An aspartate in a loop just past a helix is the landmark of this site on a bacterial DUF3805 domain-containing protein, with glutamates nearby and a small hydrophobic patch alongside. The binder was a nanobody. All structures here were modeled, so every effect on binding is a prediction, not a measurement.

Target sequence: MSFPQLDMSHPIFRDYTWELDVVPPWRVEDCEHCLEFTQPESAGAVHISGAWKSNGVVSETEMLSQVTEHCSDDAEPEKVRCGAFAGYVAEYVDWQEGTFWKKWFVARGRSLLFISYNCPQGDEDFETEEVTSLLSSLRSK

Starting nanobody: DVQLVESGGGLVQPGGSLRLSCAASESNFSKIRLAWYRQGPGEQRELVAVIFIKGSTFYADSVKGRFTISRDNAKNMVYLLMSNLRPEDTAVYYCNRKGGDPWGQGTQVTVSS

Structure prediction before any mutation:
């Protein structure tokens, strides 16, 4: 199968316990502690990292506590599903940095995913549908 | 950063009620999300209830319908009203902004026949 360089069909990205489709024009880069997803001419970036619970399934309280730990006090969580994963999403603006943040804390079984999207304040709606579509392919292996 | 002091714990029979209080010393109390946590014997600390700045609330499934979190911004107070208490609710209860912040002394709740 012949493909153009950056707009070719991208292989399914996988981690040890989960995977998602990286459909062009999405690109993925392995960073020190996460995976970074971007599009050409995008406003922001998606970051995904994960943790594995050693015993028992990840609870709703454990996912919600991630909101209290990692989001500003004015970020209120809402229930969400991202593919096979379910949990909470919250949004806020870091007024000092001028950055919009959207964070998902979603789980399936023992797998907990930390997902964020950030962009400059004012651009928060630029690629919302594309980000939602990317996350809709999340599944456990 | 925010100094939080828990109080109102005690010994109570199953089916009983108790109101915990969390007093804050900060003048910006109305801009802080606050939560109750608990740690039972031999257990890890867990989130019980959260009250957000705009007044929305969240509860752990184990306490829904029995516990009510509320806040009084004029008095810099957060409360946890616990009803229909069960032996499983026995724990030290803590008030905090988030789990990564320093913990106070907590207040012991013991539900015993």
């Amino acid at each position: 199968m012949s493909f153009p360089q950056l707009d070719m069909s991208h292989p399914i990205f996988r981690d040890y316990t989960w995977e998602l489709d990286v459909v062009p024009p999405w690109r993925v880069e392995d960073c020190e502690h996460c995976l970074e997803f971007t599009q050409p001419e995008s406003a922001g970036a998606v970051h995904i990292s994960g943790a594995w619970k050693s015993n028992g399934v990840v609870s709703e309280t454990e996912m919600l506590s991630q909101v209290t730990e990692h989001c500003s006090d004015d970020a209120e969580p809402e229930k969400v599903r991202c593919g096979a994963f379910a949990g909470y999403v919250a949004e806020y603006v870091d007024w000092q940095e001028g950055t919009f943040w959207k964070k998902w804390f979603v789980a399936r079984g023992r797998s907990l995913l930390f997902i964020s999207y950030n962009c400059p304040q004012g651009d928060e709606d630029f690629e919302t549908e594309e980000v939602t579509s990317l996350l809709s392919s999340l599944r456990s292996k | 950063d925010v100094q939080l002091v828990e109080s109102g714990g005690g010994l109570v029979q199953p089916g009983g009620s108790l109101r915990l209080s969390c007093a804050a010393s900060e003048s910006n109390f109305s801009k802080i999300r606050l939560a109750w946590y608990r740690q039972g014997p031999g257990e890890q600390r867990e989130l019980v209830a959260v009250i957000f700045i705009k007044g929305s609330t969240f509860y752990a499934d184990s306490v829904k319908g029995r516990f009510t979190i509320s806040r009084d911004n004029a008095k810099n107070m957060v409360y946890l009203l616990m009803s229909n208490l069960r032996p499983e609710d026995t724990a030290v209860y803590y008030c905090n902004r988030k789990g990564g912040d320093p913990w106070g002394q907590g207040t012991q709740v013991t539900v015993s026949s």

Numbering runs sequentially along each chain, not by an antibody scheme. Initially, the binder's R33 (CDR1) and R97 (CDR3) formed salt bridges with that aspartate, target D73. In CDR2, F52 lay against target E76 and P77, and F58 against L64. The backbone of binder G99 and G100 hydrogen-bonded to target E69. Each step edited the incumbent, meaning the best design so far.

Step 1 combined V50N, K54N, F58I and K98Y, and predicted affinity fell sharply. Binder K54 had rested on target E76 and F58 on L64, while V50 and K98 made little contact. The variant could not be docked reliably, so losing a positive charge and an aromatic ring is only a possible explanation.

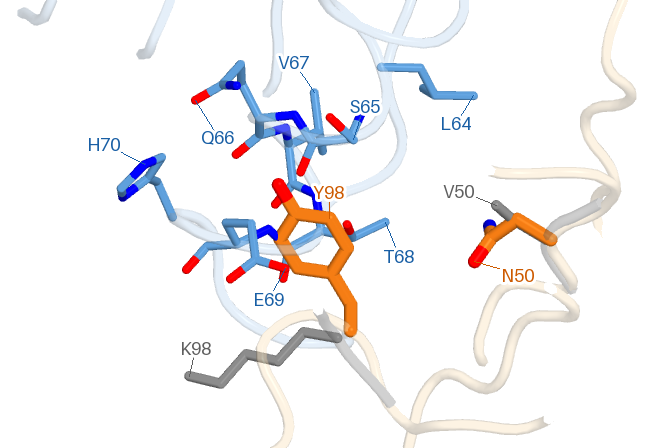
K98Y and V50N laid onto the earlier pose near target L64 to H70, with old side chains gray, new ones orange and target residues blue. In every panel, a dashed line is a polar contact in that particular model; a bond that most other predictions lack is treated as absent in the text.

Step 2, G100S, was predicted to strengthen binding and became the incumbent. The backbone bonds from binder positions 99 and 100 to target E69 disappeared, while binder Y37 gained a hydrogen bond to T68. Serine made no stable contact itself, so any benefit was probably indirect, perhaps through a less flexible CDR3.

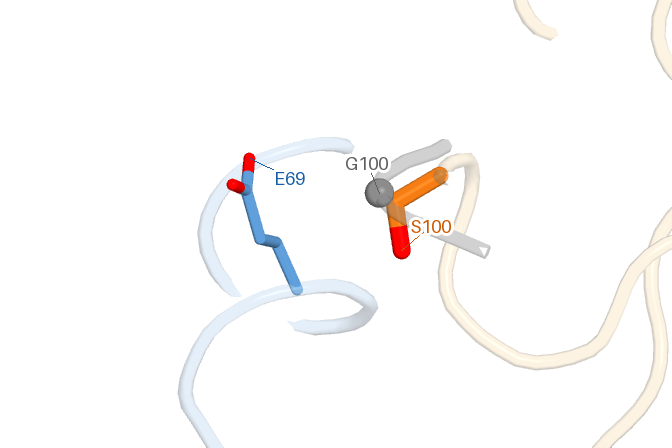
G100S beside target E69.

In step 3, I32R, F58V and K98S lowered predicted affinity steeply. Binder I32 and K98 had only grazed the target, whereas F58 covered its L64. Valine may be too short for that job, but no dependable pose emerged and the edits cannot be separated.

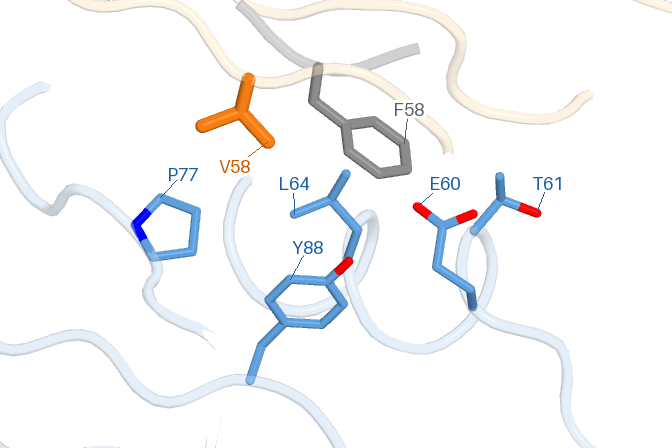
F58V with target L64, P77 and Y88.

Step 4 brought R33K, F58L and R97Y, which were predicted to weaken binding greatly. The edits changed both binder arginines paired with target D73, as well as the ring on L64. Lysine keeps the charge but offers fewer hydrogen bonds, and tyrosine is neutral. With no credible complex, the share of each is unknown.

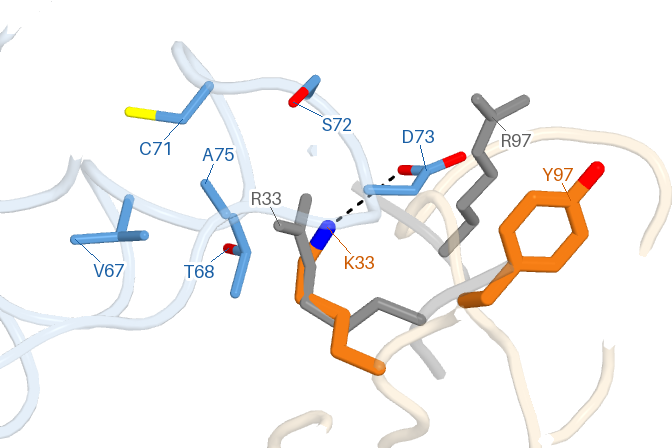
R33K and R97Y around target T68 and D73.

Step 5 tested R33L alone, and predicted affinity dropped a long way. Besides its salt bridge, the arginine had hydrogen-bonded to the backbone of target T68, C71 and S72. Leucine still lay against T68 and D73 and bonded to D73 through its own backbone, but lost the side-chain polar contacts. Binder K98 picked up D73 and the C71 backbone, evidently without making up the difference.

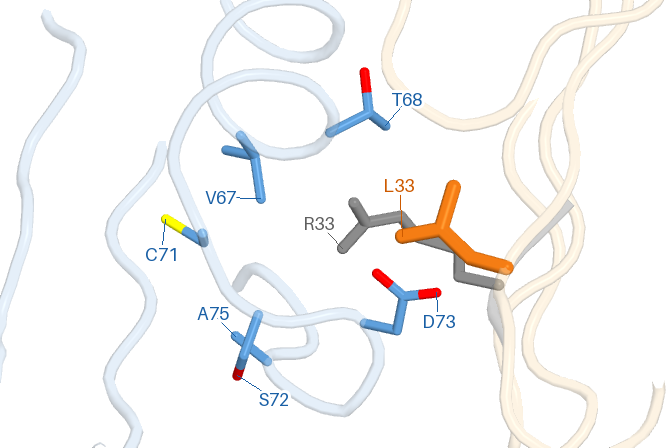
R33L with target T68, C71, S72 and D73.

R33M, in step 6, was also predicted to weaken binding severely. Methionine is long and flexible like arginine, yet made the same contacts as leucine, and new contacts from binder K54 to target E76 did not rescue it. This suggests that filling the space matters less than arginine's charged, hydrogen-donating tip.

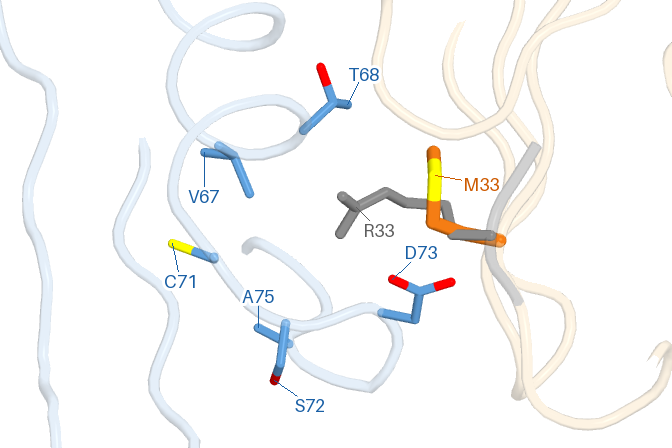
R33M among target T68, C71, S72 and D73.

With K31R, K54R and G99K in step 7, predicted affinity rose, and all three were carried forward. Where binder K54 had only brushed target E76, R54 formed a salt bridge with it and bonded to the D74 backbone. R31 and K99 stayed peripheral, but binder K98 and S100 engaged E69, while the Y37 bond to T68 was lost. Extra positive charge plausibly suits this acidic surface, though no edit was isolated.

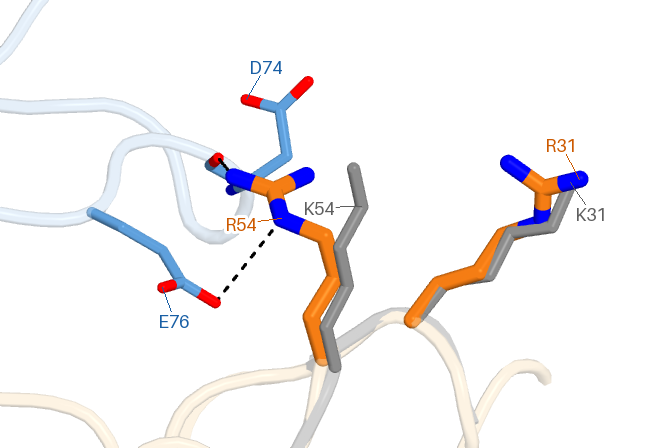
K54R and K31R, with target D74 and E76.

Step 8 made the CDR2 edit F52Y, and predicted affinity fell. Both rings sat against target E76 and P77, and the added hydroxyl gained no hydrogen bond to the target. The unchanged contacts do not explain the loss.

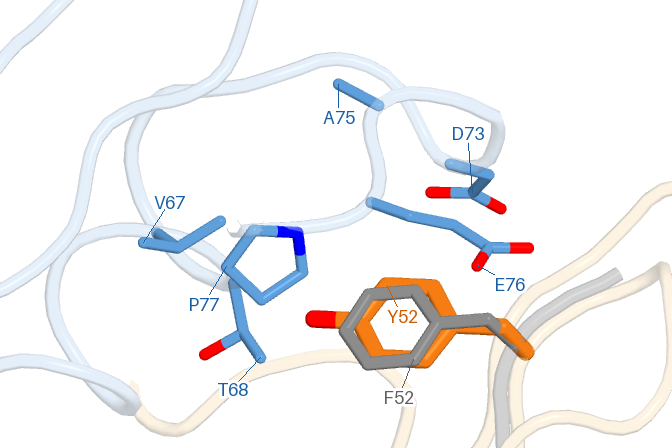
F52Y beside target E76 and P77.

Step 9's I53Q, G55A and F58A were predicted to weaken binding substantially. Binder Q53 kept its predecessor's contact with target D74, and position 55 remained out of contact. F58 had by now spanned target L64, P77 and Y88, but alanine reached only L64. Binder L47 also lost L64, and F52 lost E76. Thinner hydrophobic coverage is a likely cause, although the other edits may have contributed.

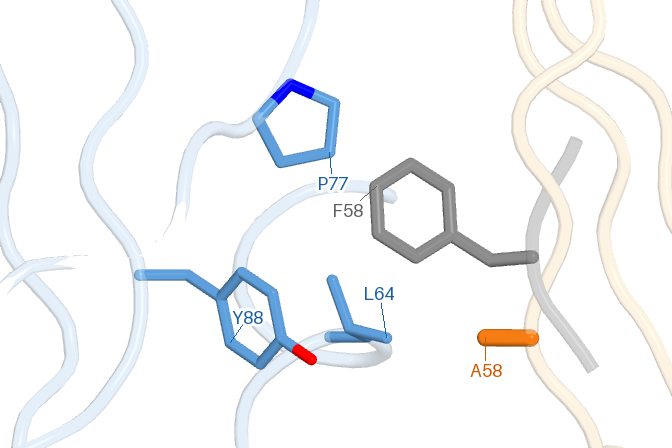
F58A facing target L64, P77 and Y88.

Step 10 joined I32L, F52Y, I53P and S56T; predicted affinity rose, making this the incumbent. Binder P53 lay against target D73, where isoleucine had met D74. T56 kept the hydrogen bond to E76, Y52 stayed on E76 and P77, and L32 remained marginal. R54 actually lost its salt bridge to E76. Since F52Y alone had been unfavorable, its companions either outweighed it or changed its setting, perhaps with proline stiffening CDR2.

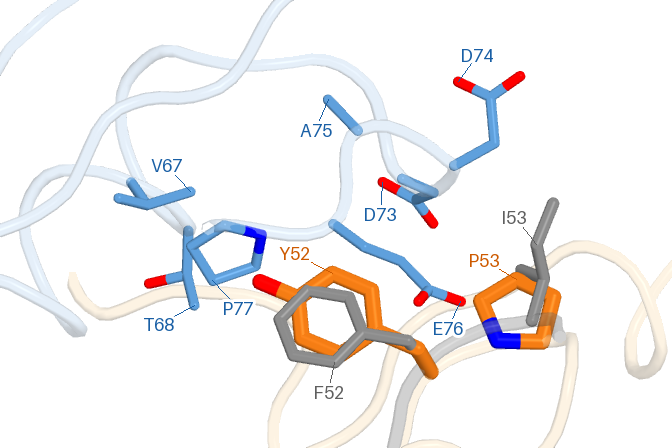
F52Y and I53P near target D73, D74, E76 and P77.

Predicted affinity plunged in step 11, with L32N, R33S, P53H and K98N. Serine is too short to reproduce binder R33's network, and the residues lying against target D73 (P53) and E69 (K98) changed too. The model found no convincing placement. Losing R33 could suffice, judging from the earlier single edits.

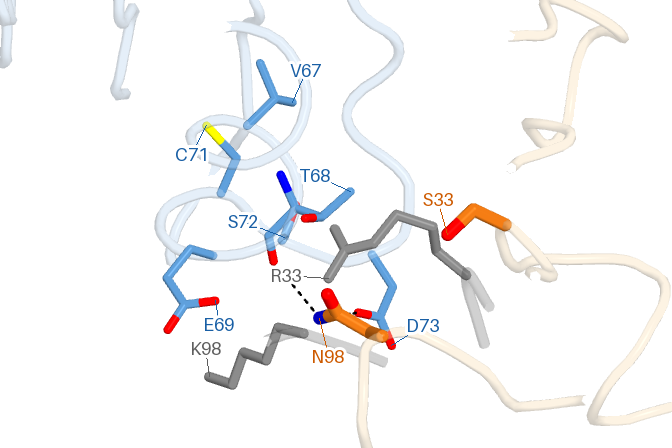
R33S and K98N with target T68, E69, C71 and D73.

Step 12, R33Q, was predicted to weaken binding drastically. Glutamine can donate hydrogen bonds, but it is shorter than arginine and cannot form a salt bridge with target D73. No trustworthy pose remained, suggesting that polarity alone is insufficient here.

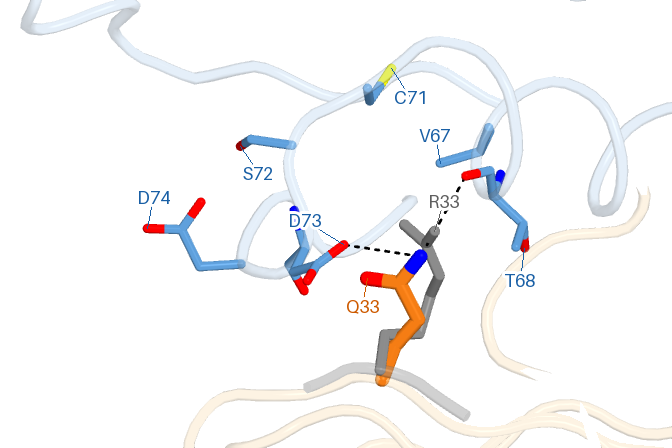
R33Q near target T68, C71 and D73.

For L32F, R33D and R54L in step 13, predicted affinity fell heavily. Two positive charges were removed, and an acid replaced the binder arginine facing target D73. Repulsion would be expected, though no reliable complex was available to show it. Binder positions 32 and 54 had made only glancing contacts.

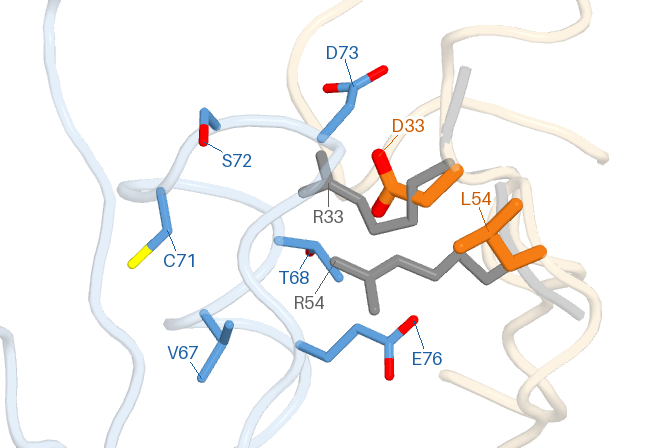
R33D and R54L laid onto the earlier pose, with target D73 and E76.

Step 14 introduced R33H, K98P and S100A, and predicted affinity again fell far. These edits disturbed both R33's network and CDR3's hold on target E69, where binder K98 had rested and S100 now bonded through backbone and side chain. Alanine lacks that hydroxyl and proline restricts the loop, but the uncertain pose left their effects unresolved.

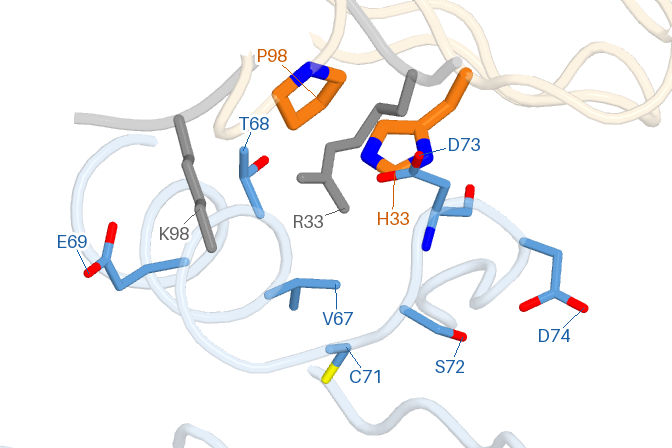
R33H and K98P near target T68, E69 and D73.

R33H by itself, step 15, was predicted to weaken binding by a wide margin. Histidine hydrogen-bonded to target D73 and the T68 backbone, but the salt bridge and the bond to C71 were gone. Added packing from binder L32, V50 and Y52 did not compensate. A shorter, mostly neutral donor apparently does only part of arginine's job.

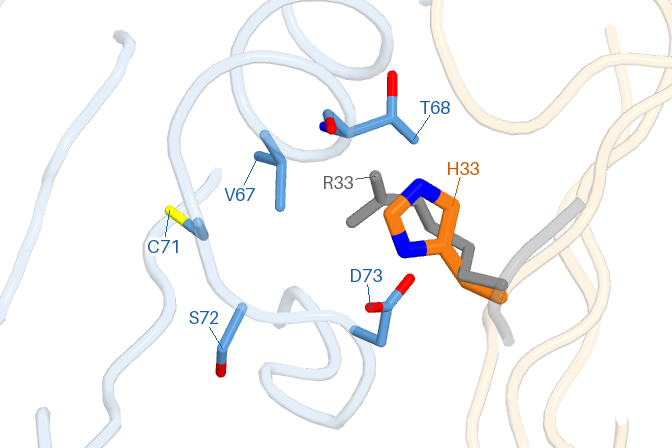
R33H with target T68, C71 and D73.

Step 16 grouped R33F, T56I and Y59V, producing a large fall in predicted affinity. Phenylalanine cannot supply binder R33's polar contacts, and isoleucine lacks the hydroxyl that T56 offered target E76. Y59 had only skimmed target T61. Without a well-defined complex, these explanations remain inferences.

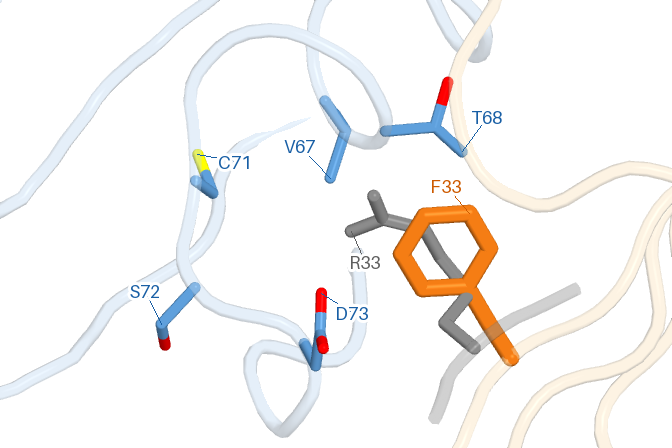
R33F beside target T68, C71 and D73.

In step 17, Y52K was predicted to weaken binding markedly. Lysine might seem a natural partner for target E76, but the binder's ring had lain against both E76 and P77, and the variant had no secure pose. The position probably needs a broad packing surface more than a charge.

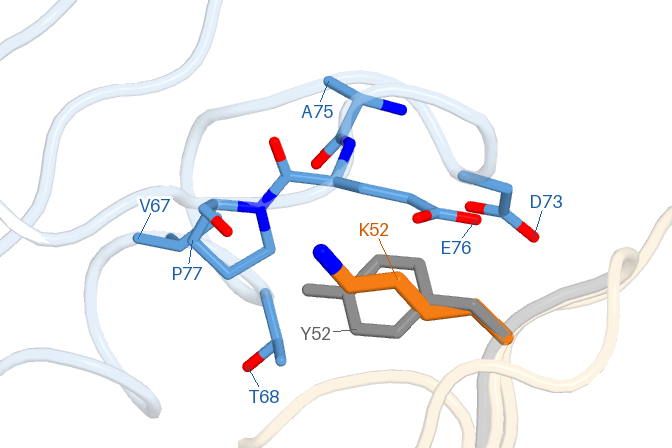
Y52K laid onto the earlier pose near target E76 and P77.

Step 18 was L32K, and predicted affinity fell. Like leucine, lysine hardly reached target D73 and formed no salt bridge, while binder Y52 gained contact with D73. These contacts give no clear reason for the decline, but a positive charge merely near an acid was evidently not enough.

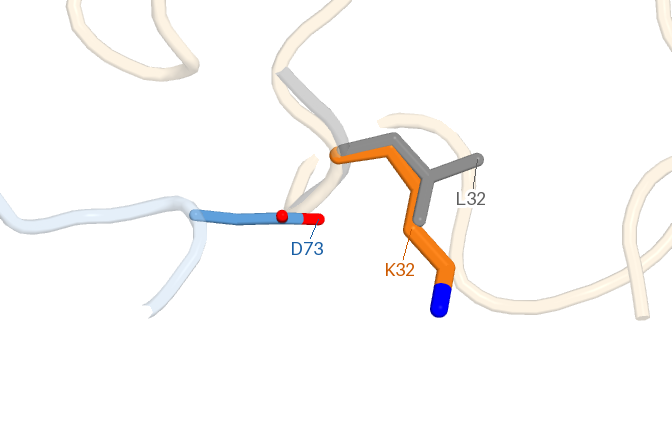
L32K next to target D73.

The best design overall was the step 10 incumbent, carrying K31R, I32L, F52Y, I53P, K54R, S56T, G99K and G100S. Its interface was modeled with confidence, and its predicted affinity was far above the start's.

Final nanobody: DVQLVESGGGLVQPGGSLRLSCAASESNFSRLRLAWYRQGPGEQRELVAVIYPRGTTFYADSVKGRFTISRDNAKNMVYLLMSNLRPEDTAVYYCNRKKSDPWGQGTQVTVSS

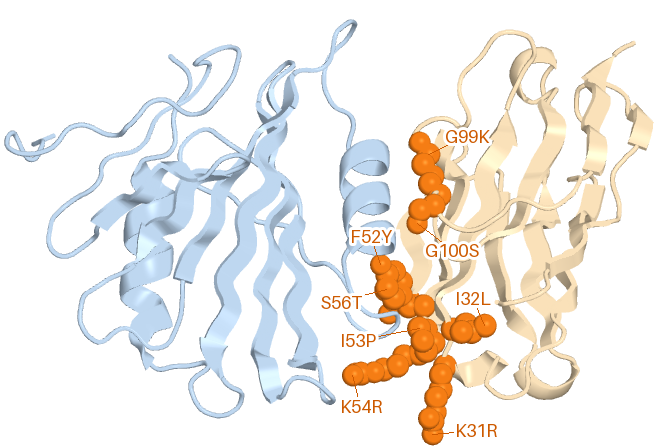
The final complex, with the target pale blue, the binder pale orange and side chains differing from the start as orange spheres.

Above all, the predictions favor arginine at binder position 33, pairing with target D73 and bonding to the backbone of T68 and C71, with R97 as a second partner for D73. Hydrophobic and neutral polar replacements for R33 all fared much worse, and lysine was tried only alongside other edits.

Around that anchor, they favor an aromatic ring at binder position 52 against target E76 and P77, and a small hydroxyl side chain at 56 for E76. F58 and L47 cover the target's L64 patch; every variant with a smaller residue at 58 fell, though always with other edits present. P53 against D73, and K98 and S100 against E69, complete the modeled interface, with those residues' individual contributions less certain. The things to avoid are replacing R33, stripping out the CDR2 rings, and adding lysine at 32 or 52 simply because the target is acidic.